Tuning a minibinder against a hemerythrin-like protein

The target is a hemerythrin-like domain-containing protein from Rhodospirillales.

Target sequence: MFPEGGNVMQLNTTQPKTMKPNLADPRWETMAWQDGFGVGNAVIDADHKRLFELFNEFVTAVNAFRADSEIQDVLGELLDYTDTHFDREETLMREHGYPDYAAHKALHDSFVRQLHDVNSALDAGGEKGAFVLGFLAKWLSGHILGVDTKLGAYLRERGVEA

Starting binder sequence: MEEREKAIRRIFYALLGYLVAVAQGEEDIDPEKIDLKLIRETAEELIEAIEEEDEEKLDELLDYKLEKVFGKAAKKVKKAIRKVAKRILKR

Folding the sequences together gives this model.
Amino acid sequence: MFPEGGNVMQLNTTQPKTMKPNLADPRWETMAWQDGFGVGNAVIDADHKRLFELFNEFVTAVNAFRADSEIQDVLGELLDYTDTHFDREETLMREHGYPDYAAHKALHDSFVRQLHDVNSALDAGGEKGAFVLGFLAKWLSGHILGVDTKLGAYLRERGVEA
Amino acid sequence: MEEREKAIRRIFYALLGYLVAVAQGEEDIDPEKIDLKLIRETAEELIEAIEEEDEEKLDELLDYKLEKVFGKAAKKVKKAIRKVAKRILKR
């Protein structure tokens, strides 16, 4: 069993850059939110905290071999929240003239399309859940800890607190 | 046991999902061109080769078929899969 608040593949260092599967253990670790993950905007940071919570629920369901319907329900909630979060980020970017809006939105749109493609191409069940888990582990950490950091810095420099 | 077999399959599907996300960071992979059906079929062949301890088949899949699936990202993908296969085969 993975400890709660742990990380995937050496995330117990000071600053995780990506989540990686545990290649020696069939279970993935949850990732506890750390204050260093914040980008400095209250709305975005609250969304990111919630996304981590939902991702950890998904990890737990997959690790416990819960019923396929339970895994799909948790995944559905995670993806619905991701969509709402993207809308909030895109609104902030438009409202404040974020120069990289088009490139940032393209990443959001690509993610949504790919998840639709996975949902269509893979049979239901634990294997689809595991595939999506691996995809999200890399994508979520890369987006939140990398791409969204740039947006957060822009908003801070303009005095946008929320 | 059935539980261990399910766990191995989940590891490989999670690894492949992770590697698809990594490949999208590469300039030489168009996310719109990733053939998920071919990825699934290749995953099943890799799992079978590993479970049967067929190192010759595993090398064949890693050297030739993964390039068709992952294109320019295949080098990184092969490296990751070889690490997993080594650990499973060494038990």

Every structure and effect described here is predicted by computer, and none is measured.

Binder K6, in helix 1, only grazes target F65. What happens to binding when the binder carries K6->A?

Prediction: Binding probably stays level, and the parent sequence is kept. Alanine grazes F65 too, which suggests that lysine's length and charge add little here.

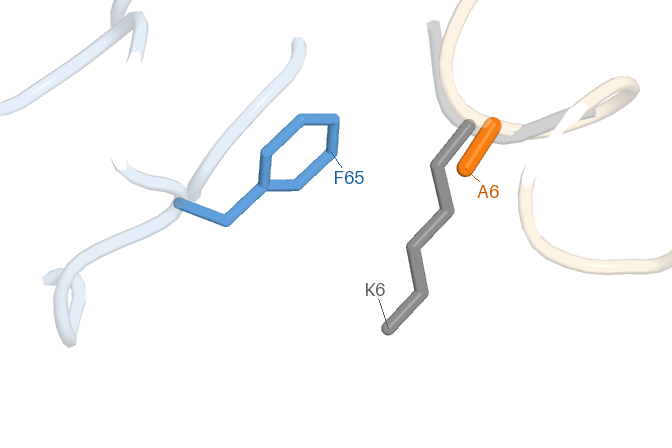
K6->A beside target F65, with the old side chain gray, the new one orange and target residues blue. Dashes in these pictures mark polar contacts in a single prediction; the discussion ignores those that don't recur across predictions.

Binder G17, also in helix 1, lightly touches target F131, G134 and F135. Does G17->R leave affinity intact?

Prediction: No, affinity drops sharply. No reliable bound arrangement emerges, perhaps because a long, charged side chain suits this close, nonpolar surface poorly.

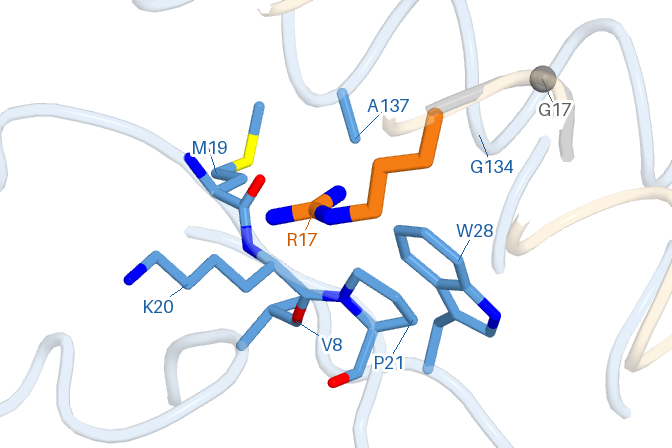
G17->R overlaid on the parent's pose, near target P21, W28 and G134.

G17->F puts an aromatic ring in place of that same glycine, beside target F131 and F135. Does it strengthen, weaken or preserve binding?

Prediction: It weakens binding greatly, by this estimate. The binder's placement becomes uncertain. Nonpolar character is apparently not enough, and a rigid ring may be hard to fit.

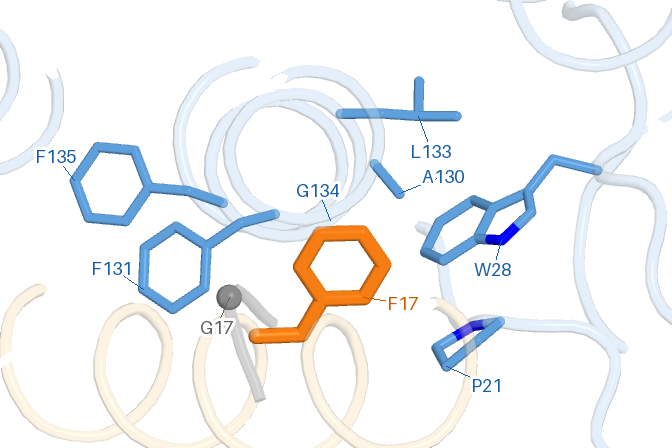
G17->F overlaid on the parent's pose, near target W28, F131 and F135.

Binder R10 hydrogen-bonds to the backbone of target V62 and rests against F65, G126 and A130. Binder G17 skims target G134 and its neighbors, while R87, in helix 4, brushes target A24. Is R10->K/G17->Y/R87->K at least as good as the parent sequence?

Prediction: No, it falls far short. There is no dependable complex to inspect. Tyrosine is a plausible culprit given the phenylalanine result, but this mutant cannot separate the three swaps.

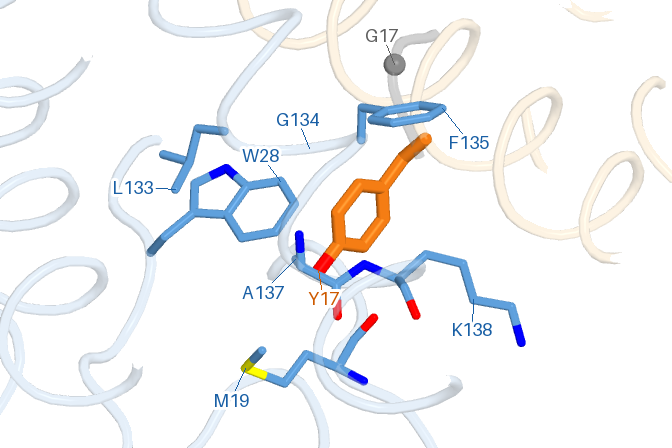
G17->Y overlaid on the parent's pose, near target W28, G134 and K138.

Binder A21 nestles against target F135 and K138. How does binding respond to A21->R?

Prediction: It probably deteriorates a great deal. The mutant has no well-defined placement. Arginine may crowd the site while bringing a positive charge close to the target's lysine.

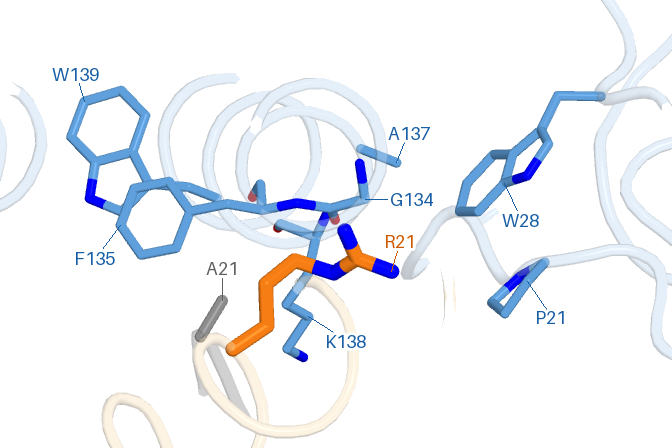
A21->R overlaid on the parent's pose, near target F135, K138 and W139.

Binder G25, late in helix 1, makes no lasting contact with the target. Does G25->E leave affinity unchanged?

Prediction: No, affinity actually increases. The glutamate forms a salt bridge with target K138, and that charge pairing likely explains the gain. This mutant becomes the parent sequence.

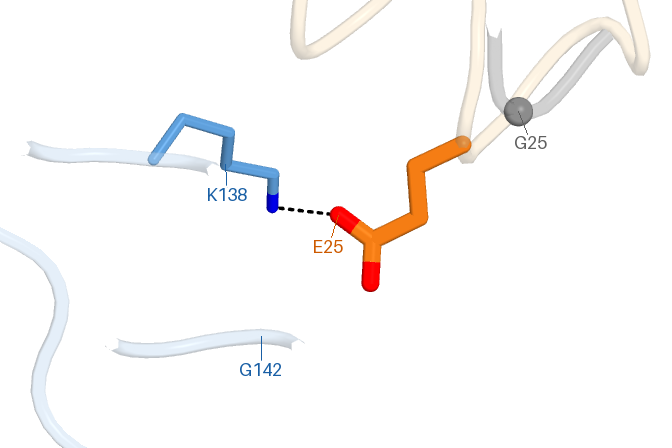
G25->E with target K138 and G142.

Binder Y13 lies against target E127 and F131. Is Y13->T likely to strengthen, weaken or preserve binding?

Prediction: It weakens binding severely. The complex can no longer be modelled with confidence. Threonine is probably too short to cover the surface that the tyrosine ring reaches.

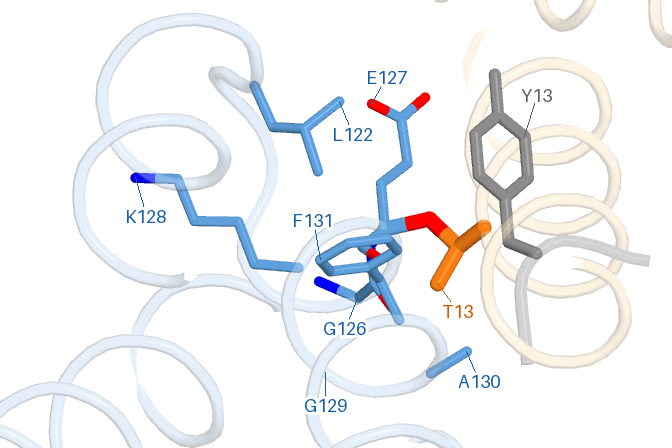
Y13->T with target L122, E127 and F131.

Binder Q24 hydrogen-bonds to target Q114. Does Q24->H clear the bar set by the parent sequence?

Prediction: No, it misses by a wide margin. Histidine keeps the hydrogen bond and presses against Q114, so the local contacts do not explain the drop. Losses elsewhere may matter: binder Y13, Y18 and L36 lose their packing against target F131, W28 and D117, respectively.

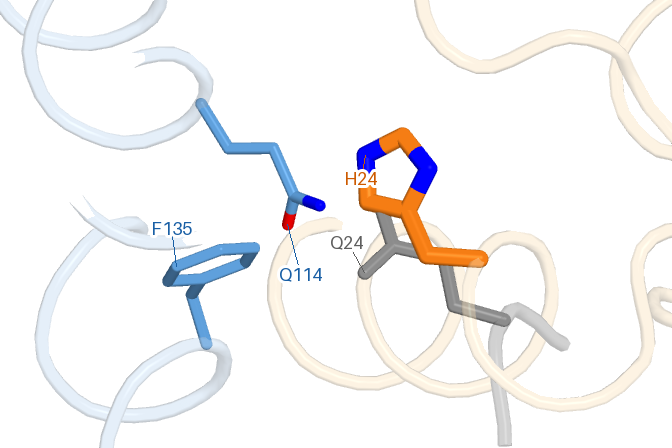
Q24->H with target Q114 and F135.

Binder A14 tucks against target W28 and A130. What does A14->R do to binding?

Prediction: Binding probably becomes much weaker. No convincing docked structure results, and a likely reason is that arginine cannot fit a space suited to a methyl group.

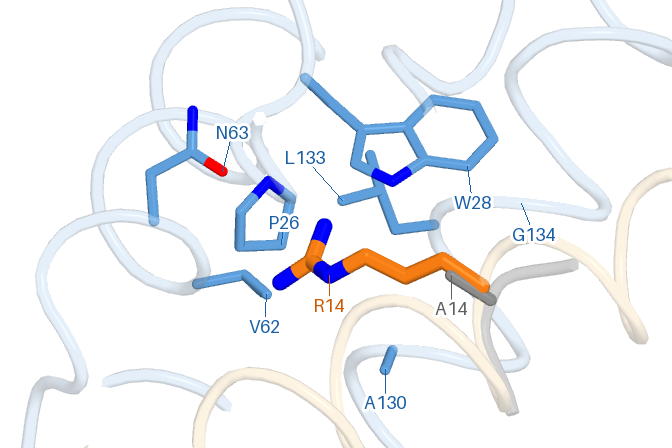
A14->R overlaid on the parent's pose, near target W28, V62 and A130.

Binder R9 forms a salt bridge with target E127. Does affinity hold with R9->K?

Prediction: No, it falls steeply. The charge is retained, yet the binding position becomes uncertain. Arginine's reach and its broad, hydrogen-bonding tip may be what this pairing needs.

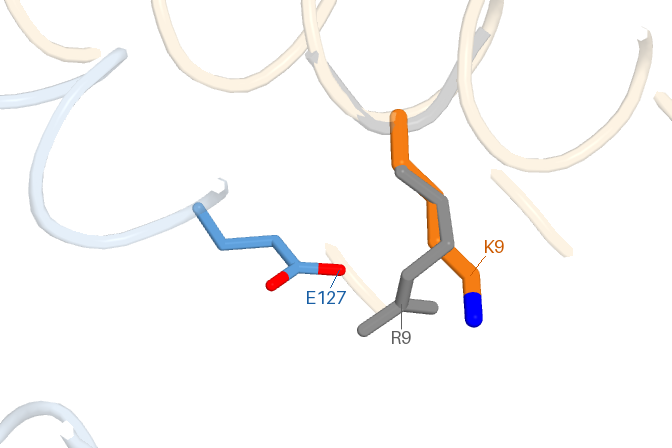
R9->K overlaid on the parent's pose, near target E127.

Binder A14 meets target W28 and A130, binder L16 leans on target F131, and binder R87 skims target L23 and A24. Does A14->V/L16->Y/R87->W measure up to the parent sequence?

Prediction: No, it is far worse. The mutant cannot be placed reliably. All three swaps add bulk, so crowding is plausible, though none can be blamed individually.

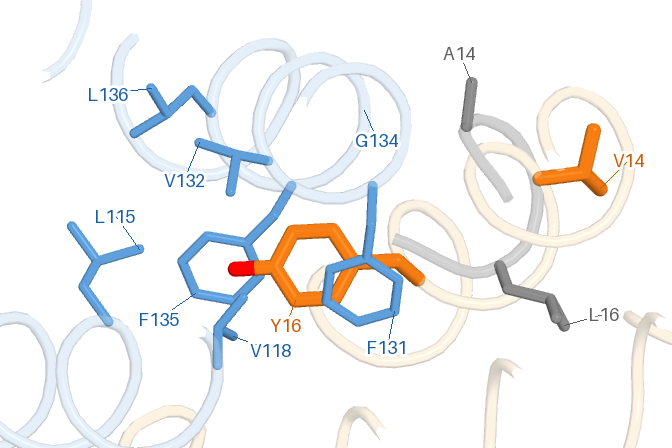
A14->V/L16->Y overlaid on the parent's pose, near target V118, F131 and F135.

Binder R10 hydrogen-bonds to the target's V62 backbone and touches F65 and A130, while binder A14 sits on target W28 and A130. In helix 2, binder L36 covers target D117, V118, A121 and F131. What happens to binding with R10->L/A14->G/L36->Y?

Prediction: Binding probably improves, and all three swaps enter the parent sequence. L10 gives up the hydrogen bond and lies against target F65, G126 and A130. G14 makes only glancing contact, and Y36 keeps the leucine's partners. The binder shifts, bringing its K6, A7 and Y13 against target F65, P26 and L122, respectively, while Y13 leaves target F131 and binder Y18 leaves target W28. A better overall seating may explain the gain, but no single swap can take the credit.

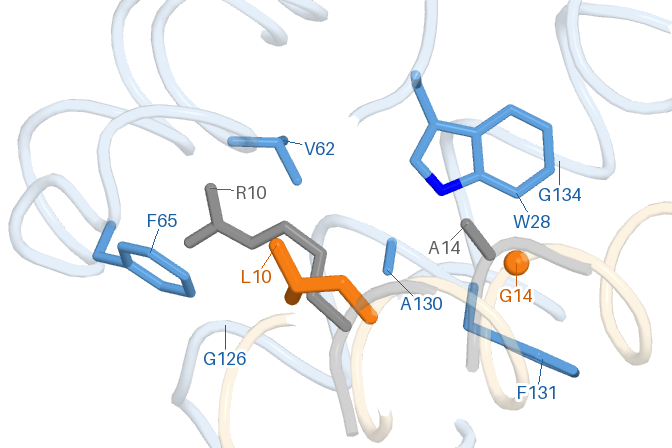
R10->L/A14->G near target W28, F65 and A130, with the old binder overlaid on the new pose.

In this parent sequence, binder G17 still just brushes target F131, G134 and F135. Does G17->Q leave affinity intact?

Prediction: No, affinity drops heavily. No trustworthy bound structure appears, possibly because a polar amide is costly to bury against these phenylalanines.

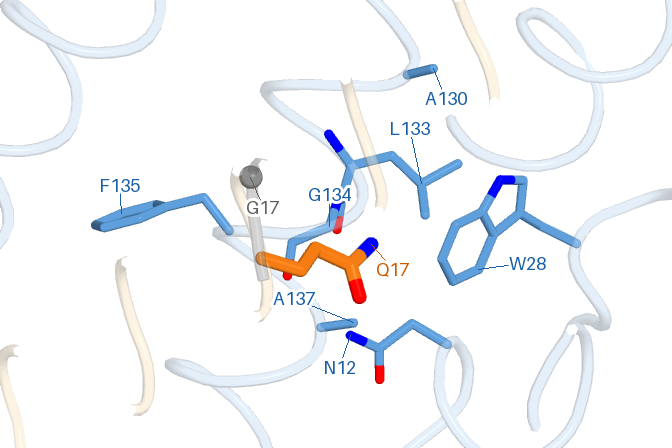
G17->Q overlaid on the parent's pose, near target W28, G134 and F135.

G17->M offers that same lightly touched target patch a methionine. Does it strengthen, weaken or preserve binding?

Prediction: It roughly preserves binding, and the parent sequence keeps glycine. M17 settles against target F131, G134 and F135. Binder L10 trades target G126 for W28, and binder Y13 trades target L122 for F131. Binder I11 gains target R27, while binder L16 loses target F131. Being both flexible and nonpolar may let methionine fit, although arginine and the aromatic rings were tried on a different parent sequence.

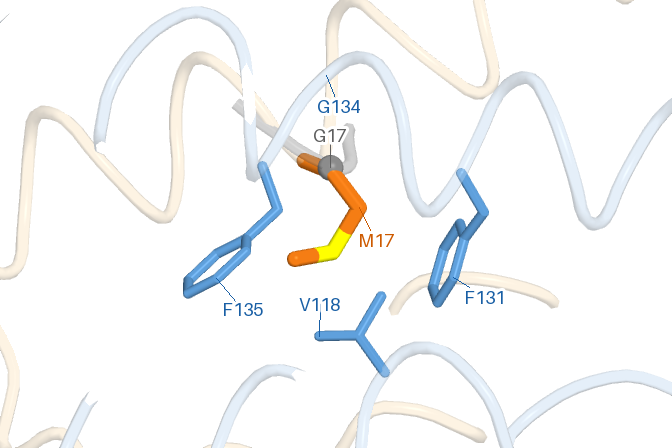
G17->M with target F131, G134 and F135.

Binder K83, in helix 4, has no persistent target contact. Is K83->E at least as good as the parent sequence?

Prediction: Yes, it about matches it, though the swap is not carried forward. Glutamate finds no regular partner either, which probably explains why reversing the charge matters so little.

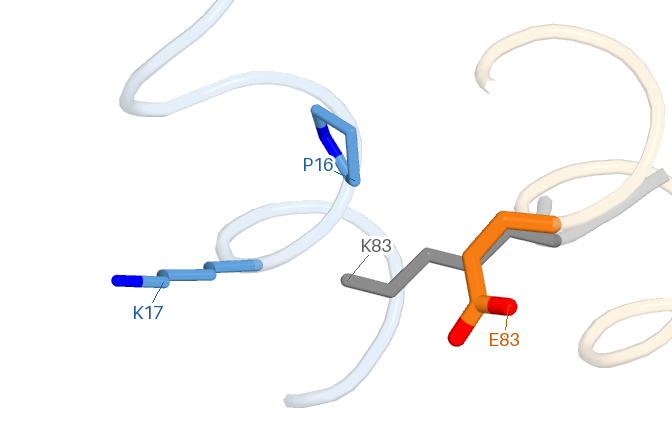
K83->E with target P16 and K17.

Binder Q24 now rests against target Q114 without its earlier hydrogen bond. What happens to binding with Q24->I?

Prediction: Binding probably improves, and the swap is kept. Isoleucine stays against Q114 as the binder shifts, and binder loop residue P31 joins it there. Binder E25 exchanges its salt bridge to target K138 for packing against target W139. The gain may come from this repositioning as much as from isoleucine's own contact.

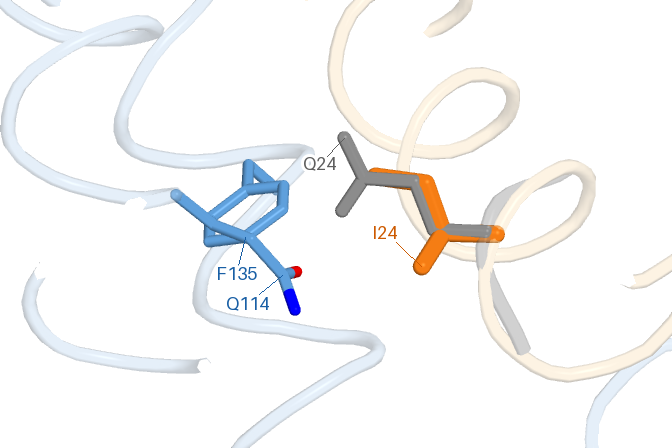
Q24->I with target Q114 and F135.

The best design carries R10->L/A14->G/Q24->I/G25->E/L36->Y. It is predicted to bind far better than the starting binder, with a confidently modelled interface.

Final sequence: MEEREKAIRLIFYGLLGYLVAVAIEEEDIDPEKIDYKLIRETAEELIEAIEEEDEEKLDELLDYKLEKVFGKAAKKVKKAIRKVAKRILKR

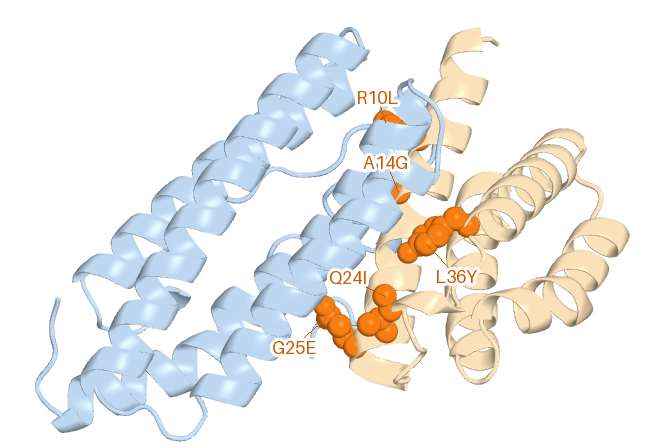
The final complex, with the target pale blue, the binder pale orange and side chains that differ from the start as orange spheres.

The predictions favor a binder whose first helix lays mostly nonpolar side chains along the target, with charged partners toward either end. Binder R9 pairs with target E127, and in the final design binder E26 pairs with target K138. Between them, binder Y13 covers target L122 and E127, binder L16 and V20 meet target F131, and binder Y18, A21 and V22 gather around target K138. Isoleucine at binder position 24 and glutamate at 25 are each favored, while L10 by target F65, G14, and Y36 by target V118 and F131 are supported only as a set.

The predictions also favor small residues at binder positions 14, 17 and 21, with methionine tolerated at 17. They argue against arginine at any of those three, aromatic rings or glutamine at 17, lysine at 9, threonine at 13 and histidine at 24.